Substitutions in a minibinder against a Cyclobacterium molybdopterin-dependent oxidoreductase

Target sequence: MVDDLMQMGPEELRIKDKDGNRLTFKGVNLSKVLEKAGAPTSARIRGENLAKYILIHAKDGYQAVFSLTEVDSSFTDAMVLLVFQEDGKPLPPGIGPFRLVVPHEKKQARWVREVIEIEIKSANE

Starting binder: MSSSSSLRLRLPPDSDRASRIAFGFIVFSYLYSNGKISPSDSREELLRKQLEAAREFGSENSEEEAREVFEEFLEYVREHREEVERELRSR

Predicted complex (target, then binder):
Amino acid sequence: MVDDLMQMGPEELRIKDKDGNRLTFKGVNLSKVLEKAGAPTSARIRGENLAKYILIHAKDGYQAVFSLTEVDSSFTDAMVLLVFQEDGKPLPPGIGPFRLVVPHEKKQARWVREVIEIEIKSANE
Amino acid sequence: MSSSSSLRLRLPPDSDRASRIAFGFIVFSYLYSNGKISPSDSREELLRKQLEAAREFGSENSEEEAREVFEEFLEYVREHREEVERELRSR
Repeated sequence: MVDDLMQMGPEELRIKDKDGNRLTFKGVNLSKVLEKAGAPTSARIRGENLAKYILIHAKDGYQAVFSLTEVDSSFTDAMVLLVFQEDGKPLPPGIGPFRLVVPHEKKQARWVREVIEIEIKSANE
Repeated sequence: MSSSSSLRLRLPPDSDRASRIAFGFIVFSYLYSNGKISPSDSREELLRKQLEAAREFGSENSEEEAREVFEEFLEYVREHREEVERELRSR
């Protein structure tokens, strides 16, 4: 039981901010969350599923879109992390309890704060 | 297209099974990352820890509803473990 739970595996990500300070984030890979929620992943991202996208909803109404492919390890080495811890502590009010971290992007516009809903939609609908 | 799905991280009471399993995965990952999961934890100890974390995340479920969500996630984990073990024995 617990061993299987431990193998599901949160991820850790270390970056430097613009002042040179180290930041350590812990969270779960967004693609693994989507898989558990029943979204197409990996080999199933083909045909009609290539027109599907992820709509992230924040508490204040802010939204951001990702394609299924840009978060999937079969298509990219880049990671999108649903984060719930920074430097060993839960995220503060106004940022958490969940946020996205998109470390490979030069701008943090898709580092959505206060994520409350993750939705899979199709461009064909 | 009926496969459009939505995971609400405050997990409302009418969430489907897949959403509840994904929520359990997120909550357990949080607990594990914070060193709150022990290999010796009983089912009731894990449930209590899951409930506490869910409250921190803003879940609006009652304690009884949260127990049902937790139990469904544990069943998923048990079923997944049994599948992996069967596949390993066939090697």

All structures and binding effects were predicted from modelled interfaces, and none was measured.

1. Given F25Y/R81P, the mutant was expected to fall short of the parent (the best design so far, here the starting binder) in binding the target. In the binder's first helix, Tyr25 kept the contacts of Phe25 with target Met8, Val28, Val33 and Lys36 but lost Lys32. In the third helix, proline abolished the salt bridge from Arg81 to target Asp4. Either a hydroxyl in greasy surroundings or the missing charge could have been responsible.

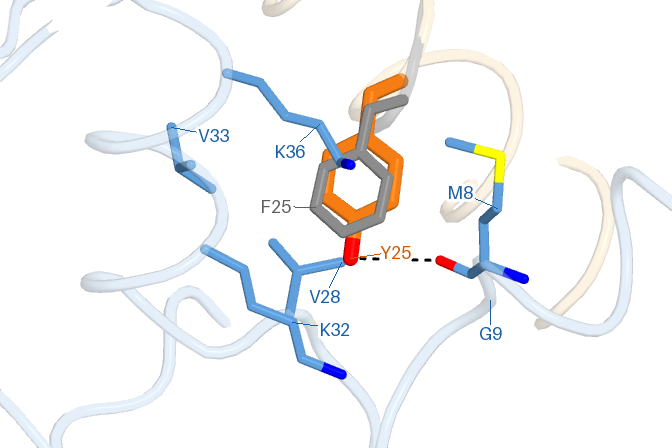
F25Y, with the old side chain in gray, the new in orange, and target residues including Met8, Val28, Val33 and Lys36 in blue. These views use one predicted model apiece and draw its polar contacts as dashes; the text counts only contacts that most of the models share.

2. With L88A, affinity for the target was predicted to decrease. Neither leucine nor alanine at this position in the binder's third helix touched the target steadily, so the contacts did not explain the result.

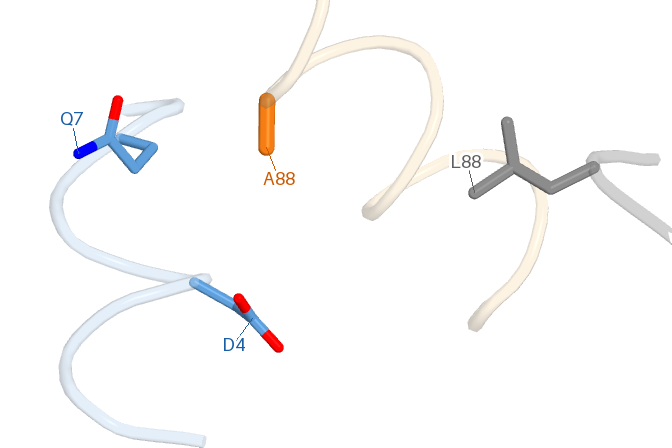
L88A near target Asp4 and Gln7, with the old binder laid onto the new pose.

3. In terms of predicted binding, L9I made the binder superior to the parent. Leu9, in the binder's strand, had packed against target Phe98, Val115 and Ile116 and paired its backbone with Ile116. Ile9 instead lay against target Leu34, Ala37 and Ile118 and paired with Ile118. The whole strand slid along: binder Leu7 switched its pairing from target Ile118 to Ile120 and met Ala37 and Ala39, while binder Ser5 and Ser6 gave up hydrogen bonds. Isoleucine, being β-branched, suits strands and may have favored this register. The mutant became the parent.

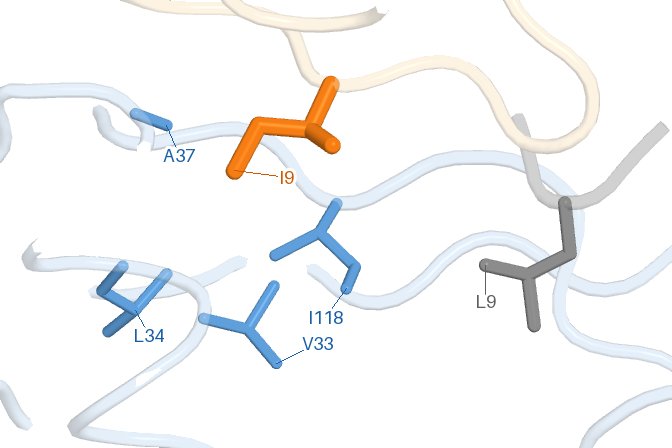
L9I among target Val33, Leu34, Ala37 and Ile118, with the old binder laid onto the new pose.

4. F25L/S29E, compared with the parent, was predicted to reduce affinity. Leu25 retained most partners of the binder's phenylalanine but lost target Gly9. One turn along the helix, Ser29 had touched target Pro10, and Glu29 also reached Gly9, Val28 and Phe84. That wider contact placed a carboxylate against nonpolar surface, a likely cost, as was the loss of the ring. The parent was retained.

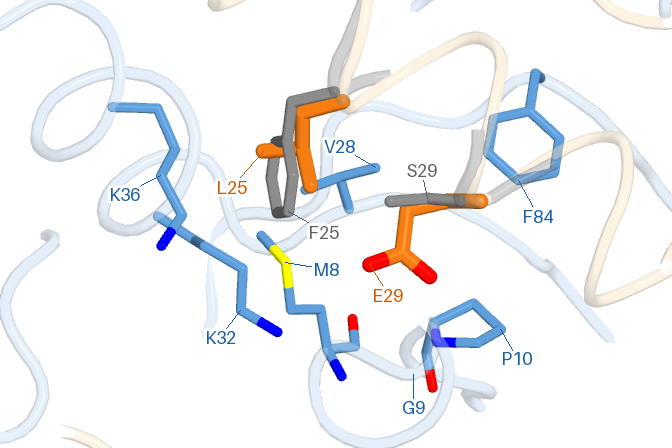
F25L/S29E beside target Gly9, Pro10, Val28, Lys32, Lys36 and Phe84.

5. Given E56Q/F57Y, the mutant was expected to bind far less well than the parent. In the binder's second helix, Glu56 had only grazed target Pro97, whereas Phe57 had rested on Phe84, Pro97 and Phe98. The mutant could not be placed reliably on the target. A hydroxyl forced into this hydrophobic cluster was a plausible cause, although the substitutions were not separated.

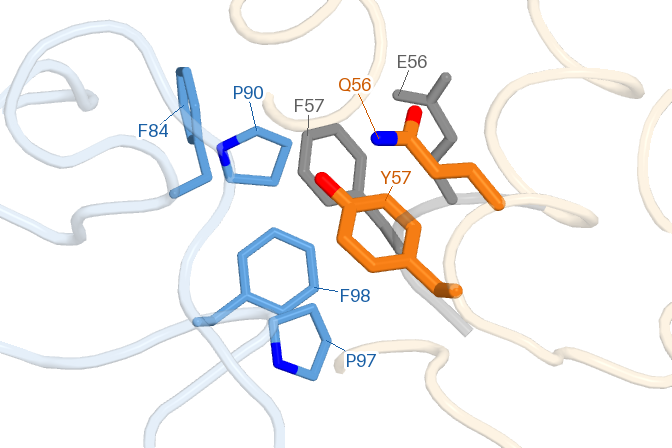
E56Q/F57Y near target Phe84, Pro90, Pro97 and Phe98.

6. With E87D, affinity was predicted to stay about where it was. Glu87, in the binder's third helix, had formed a salt bridge with target Lys32 but also lay near the like-charged Glu35. The shorter aspartate engaged neither, so the lost attraction and the relieved repulsion perhaps cancelled. The substitution was not carried forward.

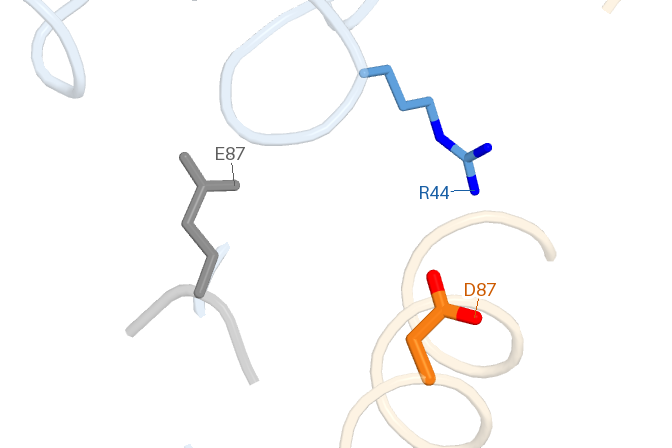
E87D and target Arg44, with the old binder laid onto the new pose.

7. As a partner for the target, S3L/E56Y was presumably inferior to the parent. Leu3, in the binder's N-terminal tail, lost the serine's faint contact with target Glu125, while Tyr56 packed on target Pro90. The pose shifted, and binder Leu7 left target Ala37, Ala39 and its pairing with Ile120 for Phe98, Val115 and Ile116. The displaced strand may have cost more than the tyrosine contributed.

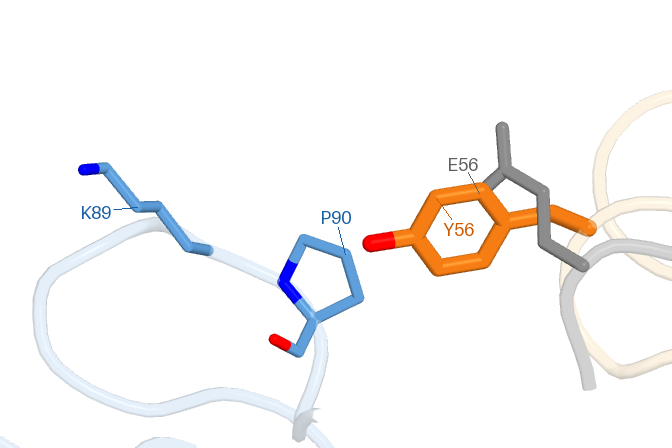
E56Y beside target Lys89 and Pro90.

8. Relative to the parent, S5G/N34D was predicted to lower affinity. Gly5 lost a marginal contact between the binder's tail and target Glu125. Asp34, in the first helix, still hydrogen-bonded to target Gln85, as the asparagine had. Binder Leu7 again abandoned its pairing with target Ile120 and moved toward Phe98, which suggested that the loss arose from the altered pose.

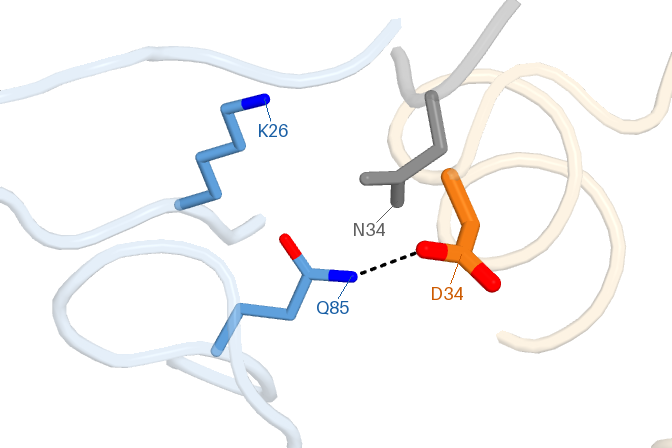
N34D beside target Lys26 and Gln85.

9. Given A22Y/F25E, the mutant was expected to fall far short of the parent, and no dependable pose emerged. Binder Ala22 had lightly touched target Val33 and Ala37, where there was probably little room for tyrosine. Binder Phe25 had covered target Gly9, Val28, Lys32, Val33 and Lys36. Despite the lysines, glutamate was likely a poor substitute, since much of that surface was hydrocarbon.

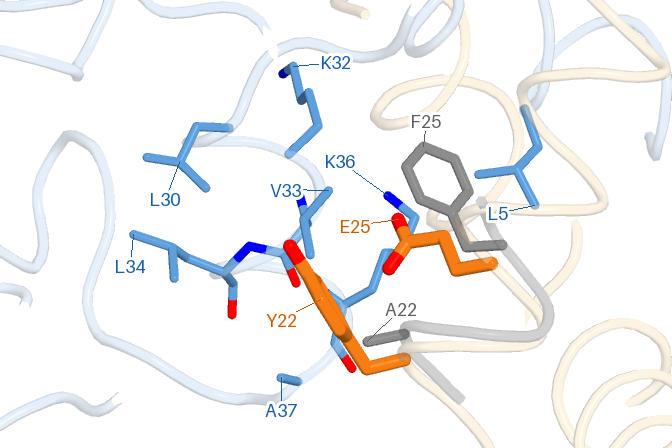
A22Y/F25E near target Lys32, Val33, Lys36 and Ala37, with the mutant laid onto the parent's pose.

10. With F23I/V84K, a large drop in affinity was predicted. Binder Phe23 had packed on target Phe98 and binder Val84 on target Leu5, and neither replacement held a steady contact. The pose moved, bringing binder Ser33 against target Phe84 and Gln85 but separating binder Leu7 from target Ile120. Removing hydrophobic contacts from both the first and third helices plausibly loosened the fit.

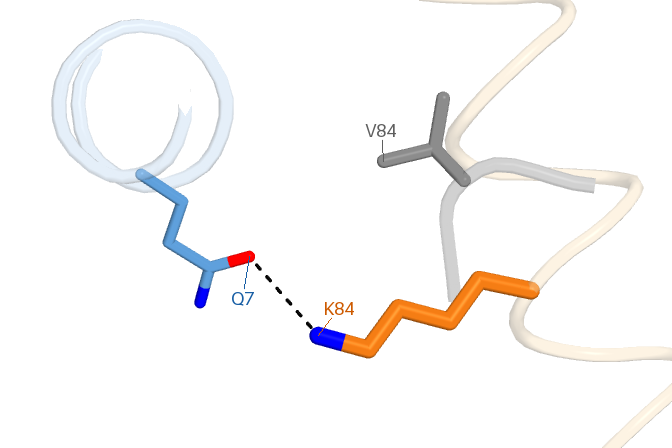
V84K near target Gln7, with the old binder laid onto the new pose.

11. For binding the target, N34D alone presumably left the binder far inferior to the parent. Binder Asn34 had hydrogen-bonded to target Gln85, and the mutant had no credible pose. Aspartate adds a charge and lacks the amide's donor group, either of which could have mattered. It had kept that hydrogen bond alongside S5G, however, so the contacts did not account for the size of the loss.

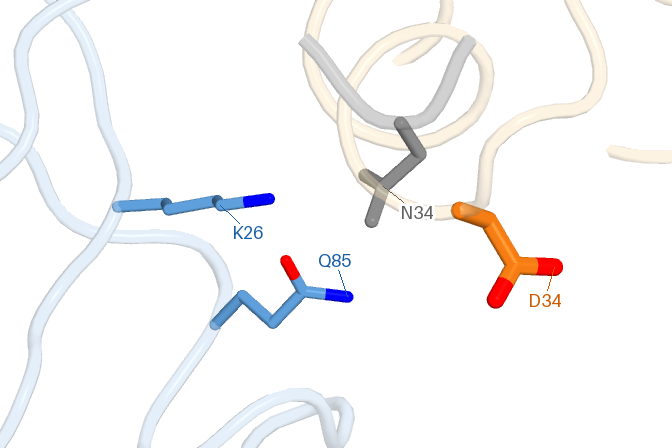
N34D near target Lys26 and Gln85, with the mutant laid onto the parent's pose.

12. A22F/Y76E, compared with the parent, was predicted to reduce affinity sharply, and the placement of the binder became uncertain. A large ring again replaced the alanine facing target Val33 and Ala37, possibly crowding them. In the binder's third helix, glutamate also removed the Tyr76 ring that had lain against target Lys36. Either change could have been at fault.

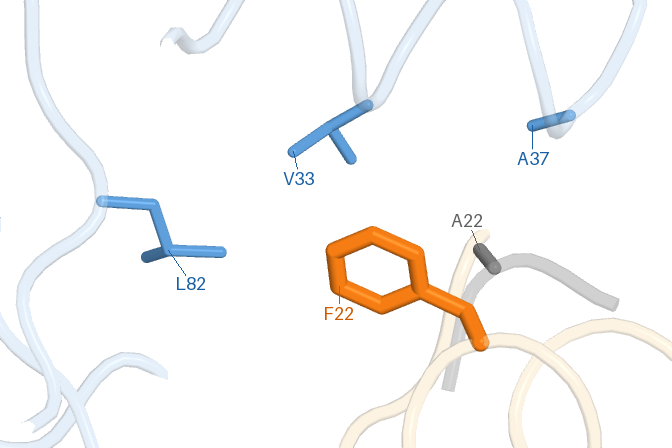
A22F beside target Val33, Ala37 and Leu82.

13. Given I9L/R20K, the mutant was expected to trail the parent by a wide margin. Binder position 20 made no steady target contact as arginine or lysine. Leu9 returned to target Phe98, Val115 and Ile116, restoring the starting backbone pairing, and binder Leu7 lost target Ala37, Ala39 and Ile120. This reversal supported the inference that isoleucine favored the better register, although R20K may have added to the loss.

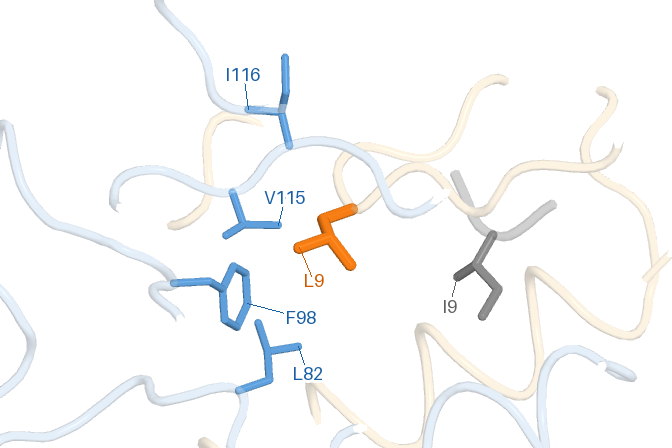
I9L among target Leu82, Phe98, Val115 and Ile116, with the old binder laid onto the new pose.

14. With I9G/Y30V, affinity was predicted to fall steeply, and the complex could not be modelled with confidence. Glycine removed the side chain that had packed on target Leu34, Ala37 and Ile118, and would have made the binder's strand more flexible. In the first helix, valine probably lacked the reach of Tyr30, which had rested on target Phe84.

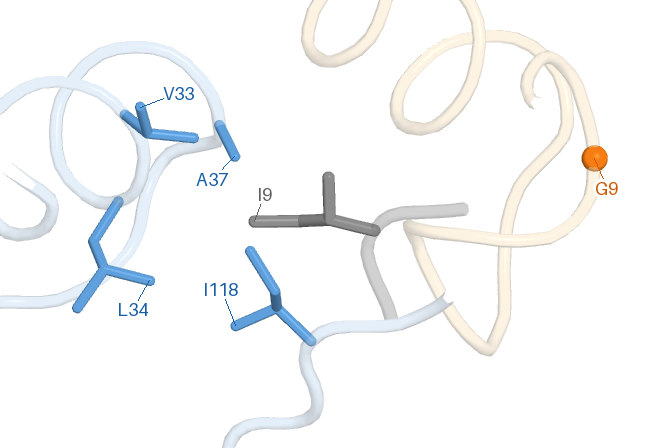
I9G near target Val33, Leu34, Ala37 and Ile118, with the mutant laid onto the parent's pose.

15. In terms of predicted binding, Y30F/E87D was far inferior to the parent. Binder Phe30 still packed on target Phe84, while Asp87 again lost the salt bridge to target Lys32. Because E87D alone had been roughly neutral, suspicion fell on the missing tyrosine hydroxyl or on the combination. The contacts revealed no role for that hydroxyl.

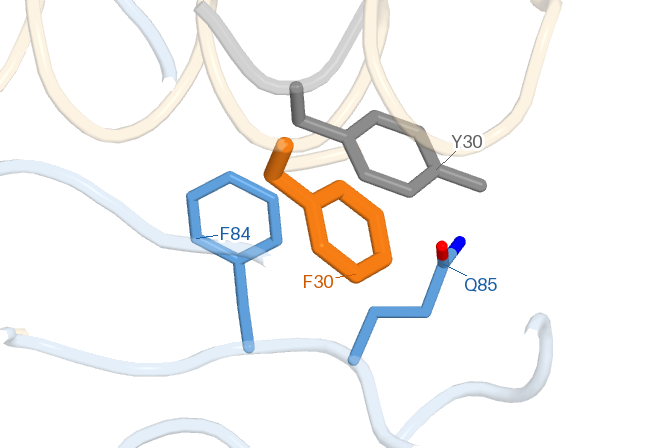
Y30F beside target Phe84 and Gln85.

16. Against the parent, I9F/Y32D was predicted to weaken binding greatly, and it yielded no trustworthy pose. Phenylalanine may have been too bulky for the site Ile9 had occupied among target Leu34, Ala37 and Ile118. Aspartate, meanwhile, put a charge in the binder's first helix where Tyr32 had covered the nonpolar target residues Met6 and Pro10.

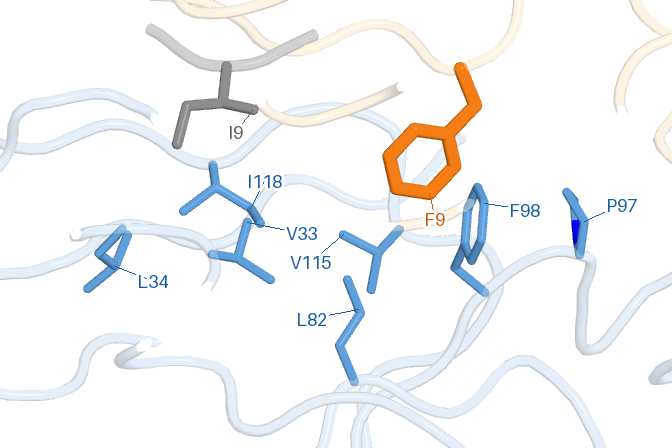
I9F near target Val33, Leu34, Phe98 and Ile118, with the mutant laid onto the parent's pose.

17. Given Y32L/E85R, the mutant was expected to surpass the parent. Leu32 kept the tyrosine's packing on target Met6 and Pro10, suggesting that an aliphatic side chain sufficed there. In the binder's third helix, Glu85 had made no steady target contact, whereas Arg85 formed a salt bridge with target Asp4. The charge reversal was a plausible source of the gain, though it was not tested alone. Both substitutions were carried forward.

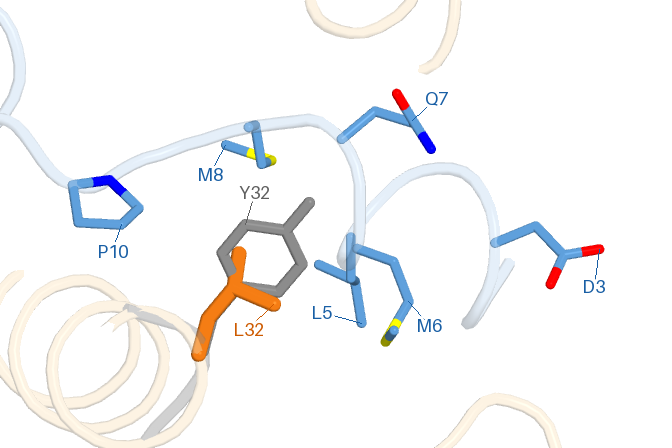
Y32L beside target Leu5, Met6, Met8 and Pro10.

18. With F57S, affinity was predicted to decrease greatly from that of the new parent. Serine made none of the ring's contacts with target Phe84, Pro97 and Phe98. Binder Leu7 moved over to target Phe98, Val115 and Ile116, losing its pairing with Ile120. This single substitution implied that Phe57 both covered a hydrophobic patch and helped keep the strand in place.

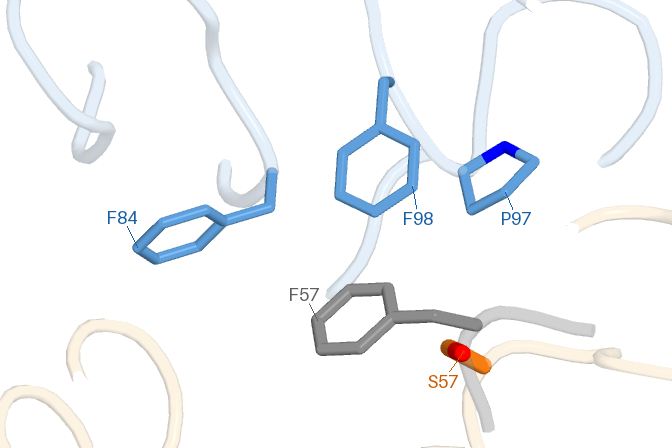
F57S near target Phe84, Pro97 and Phe98.

19. In binding the target, V84I/L88A presumably made the binder superior to the parent. In the third helix, Ile84 kept the valine's contact with target Met8 and added Gln7. Leu88 had touched both in this parent, and Ala88 kept only Gln7. Binder Arg91 gained a hydrogen bond to the backbone of target Gln7, while binder Ile37 lost target Met6. L88A alone had been unfavorable in the starting binder, so its effect may have depended on context, with the larger Ile84 perhaps complementing the smaller Ala88. Both were kept.

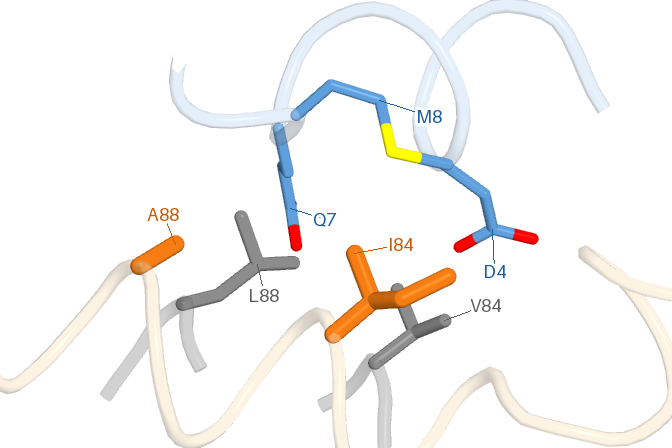
V84I/L88A beside target Asp4, Gln7 and Met8.

This mutant, carrying L9I/Y32L/V84I/E85R/L88A, was the best overall. It had a confidently modelled interface and was predicted to bind far better than the starting design.

Final binder: MSSSSSLRIRLPPDSDRASRIAFGFIVFSYLLSNGKISPSDSREELLRKQLEAAREFGSENSEEEAREVFEEFLEYVREHREEIRREARSR

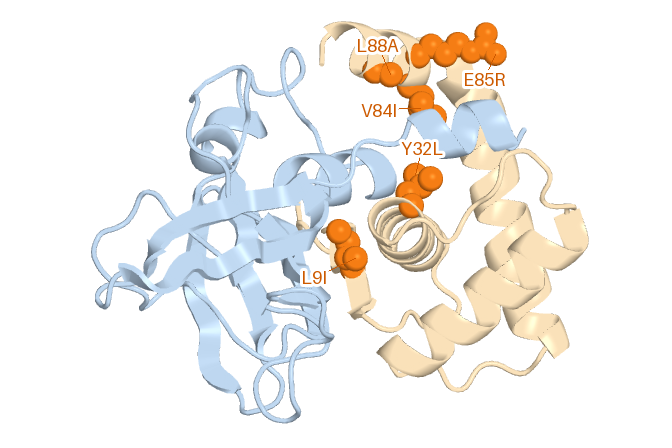
The final complex, with the target in pale blue, the binder in pale orange, and side chains that differ from the start as orange spheres.

The predictions favored a binder strand paired with the target's edge, with Leu7, Ile9 and Leu11 opposite target Ile120, Ile118 and Ile116. Isoleucine was the preferred residue at position 9, and mutants that lost this register fared worse. Binder Arg8 and Arg10 complemented target Glu117 and Glu119.

On the helices, the predictions favored hydrophobic coverage: Phe57 on target Phe84, Pro97 and Phe98, Phe25 over target Met8, Val28 and Val33, Phe23 on target Phe98, and Tyr30 on target Phe84. Leu32 and Ile84 suited the target's N-terminal stretch. The favored polar contacts were Asn34 with target Gln85, and Arg81 and Arg85 with target Asp4, while the salt bridge from Glu87 appeared dispensable on its own.

The clearest changes to avoid were serine at binder position 57 and aspartate at 34. Paired substitutions also argued, less directly, against large rings at 9 and 22, glycine at 9, added hydroxyls at 25 and 57, replacement of Tyr30, and charges at 25, 29, 32 and 84, where the binder faced largely nonpolar surface.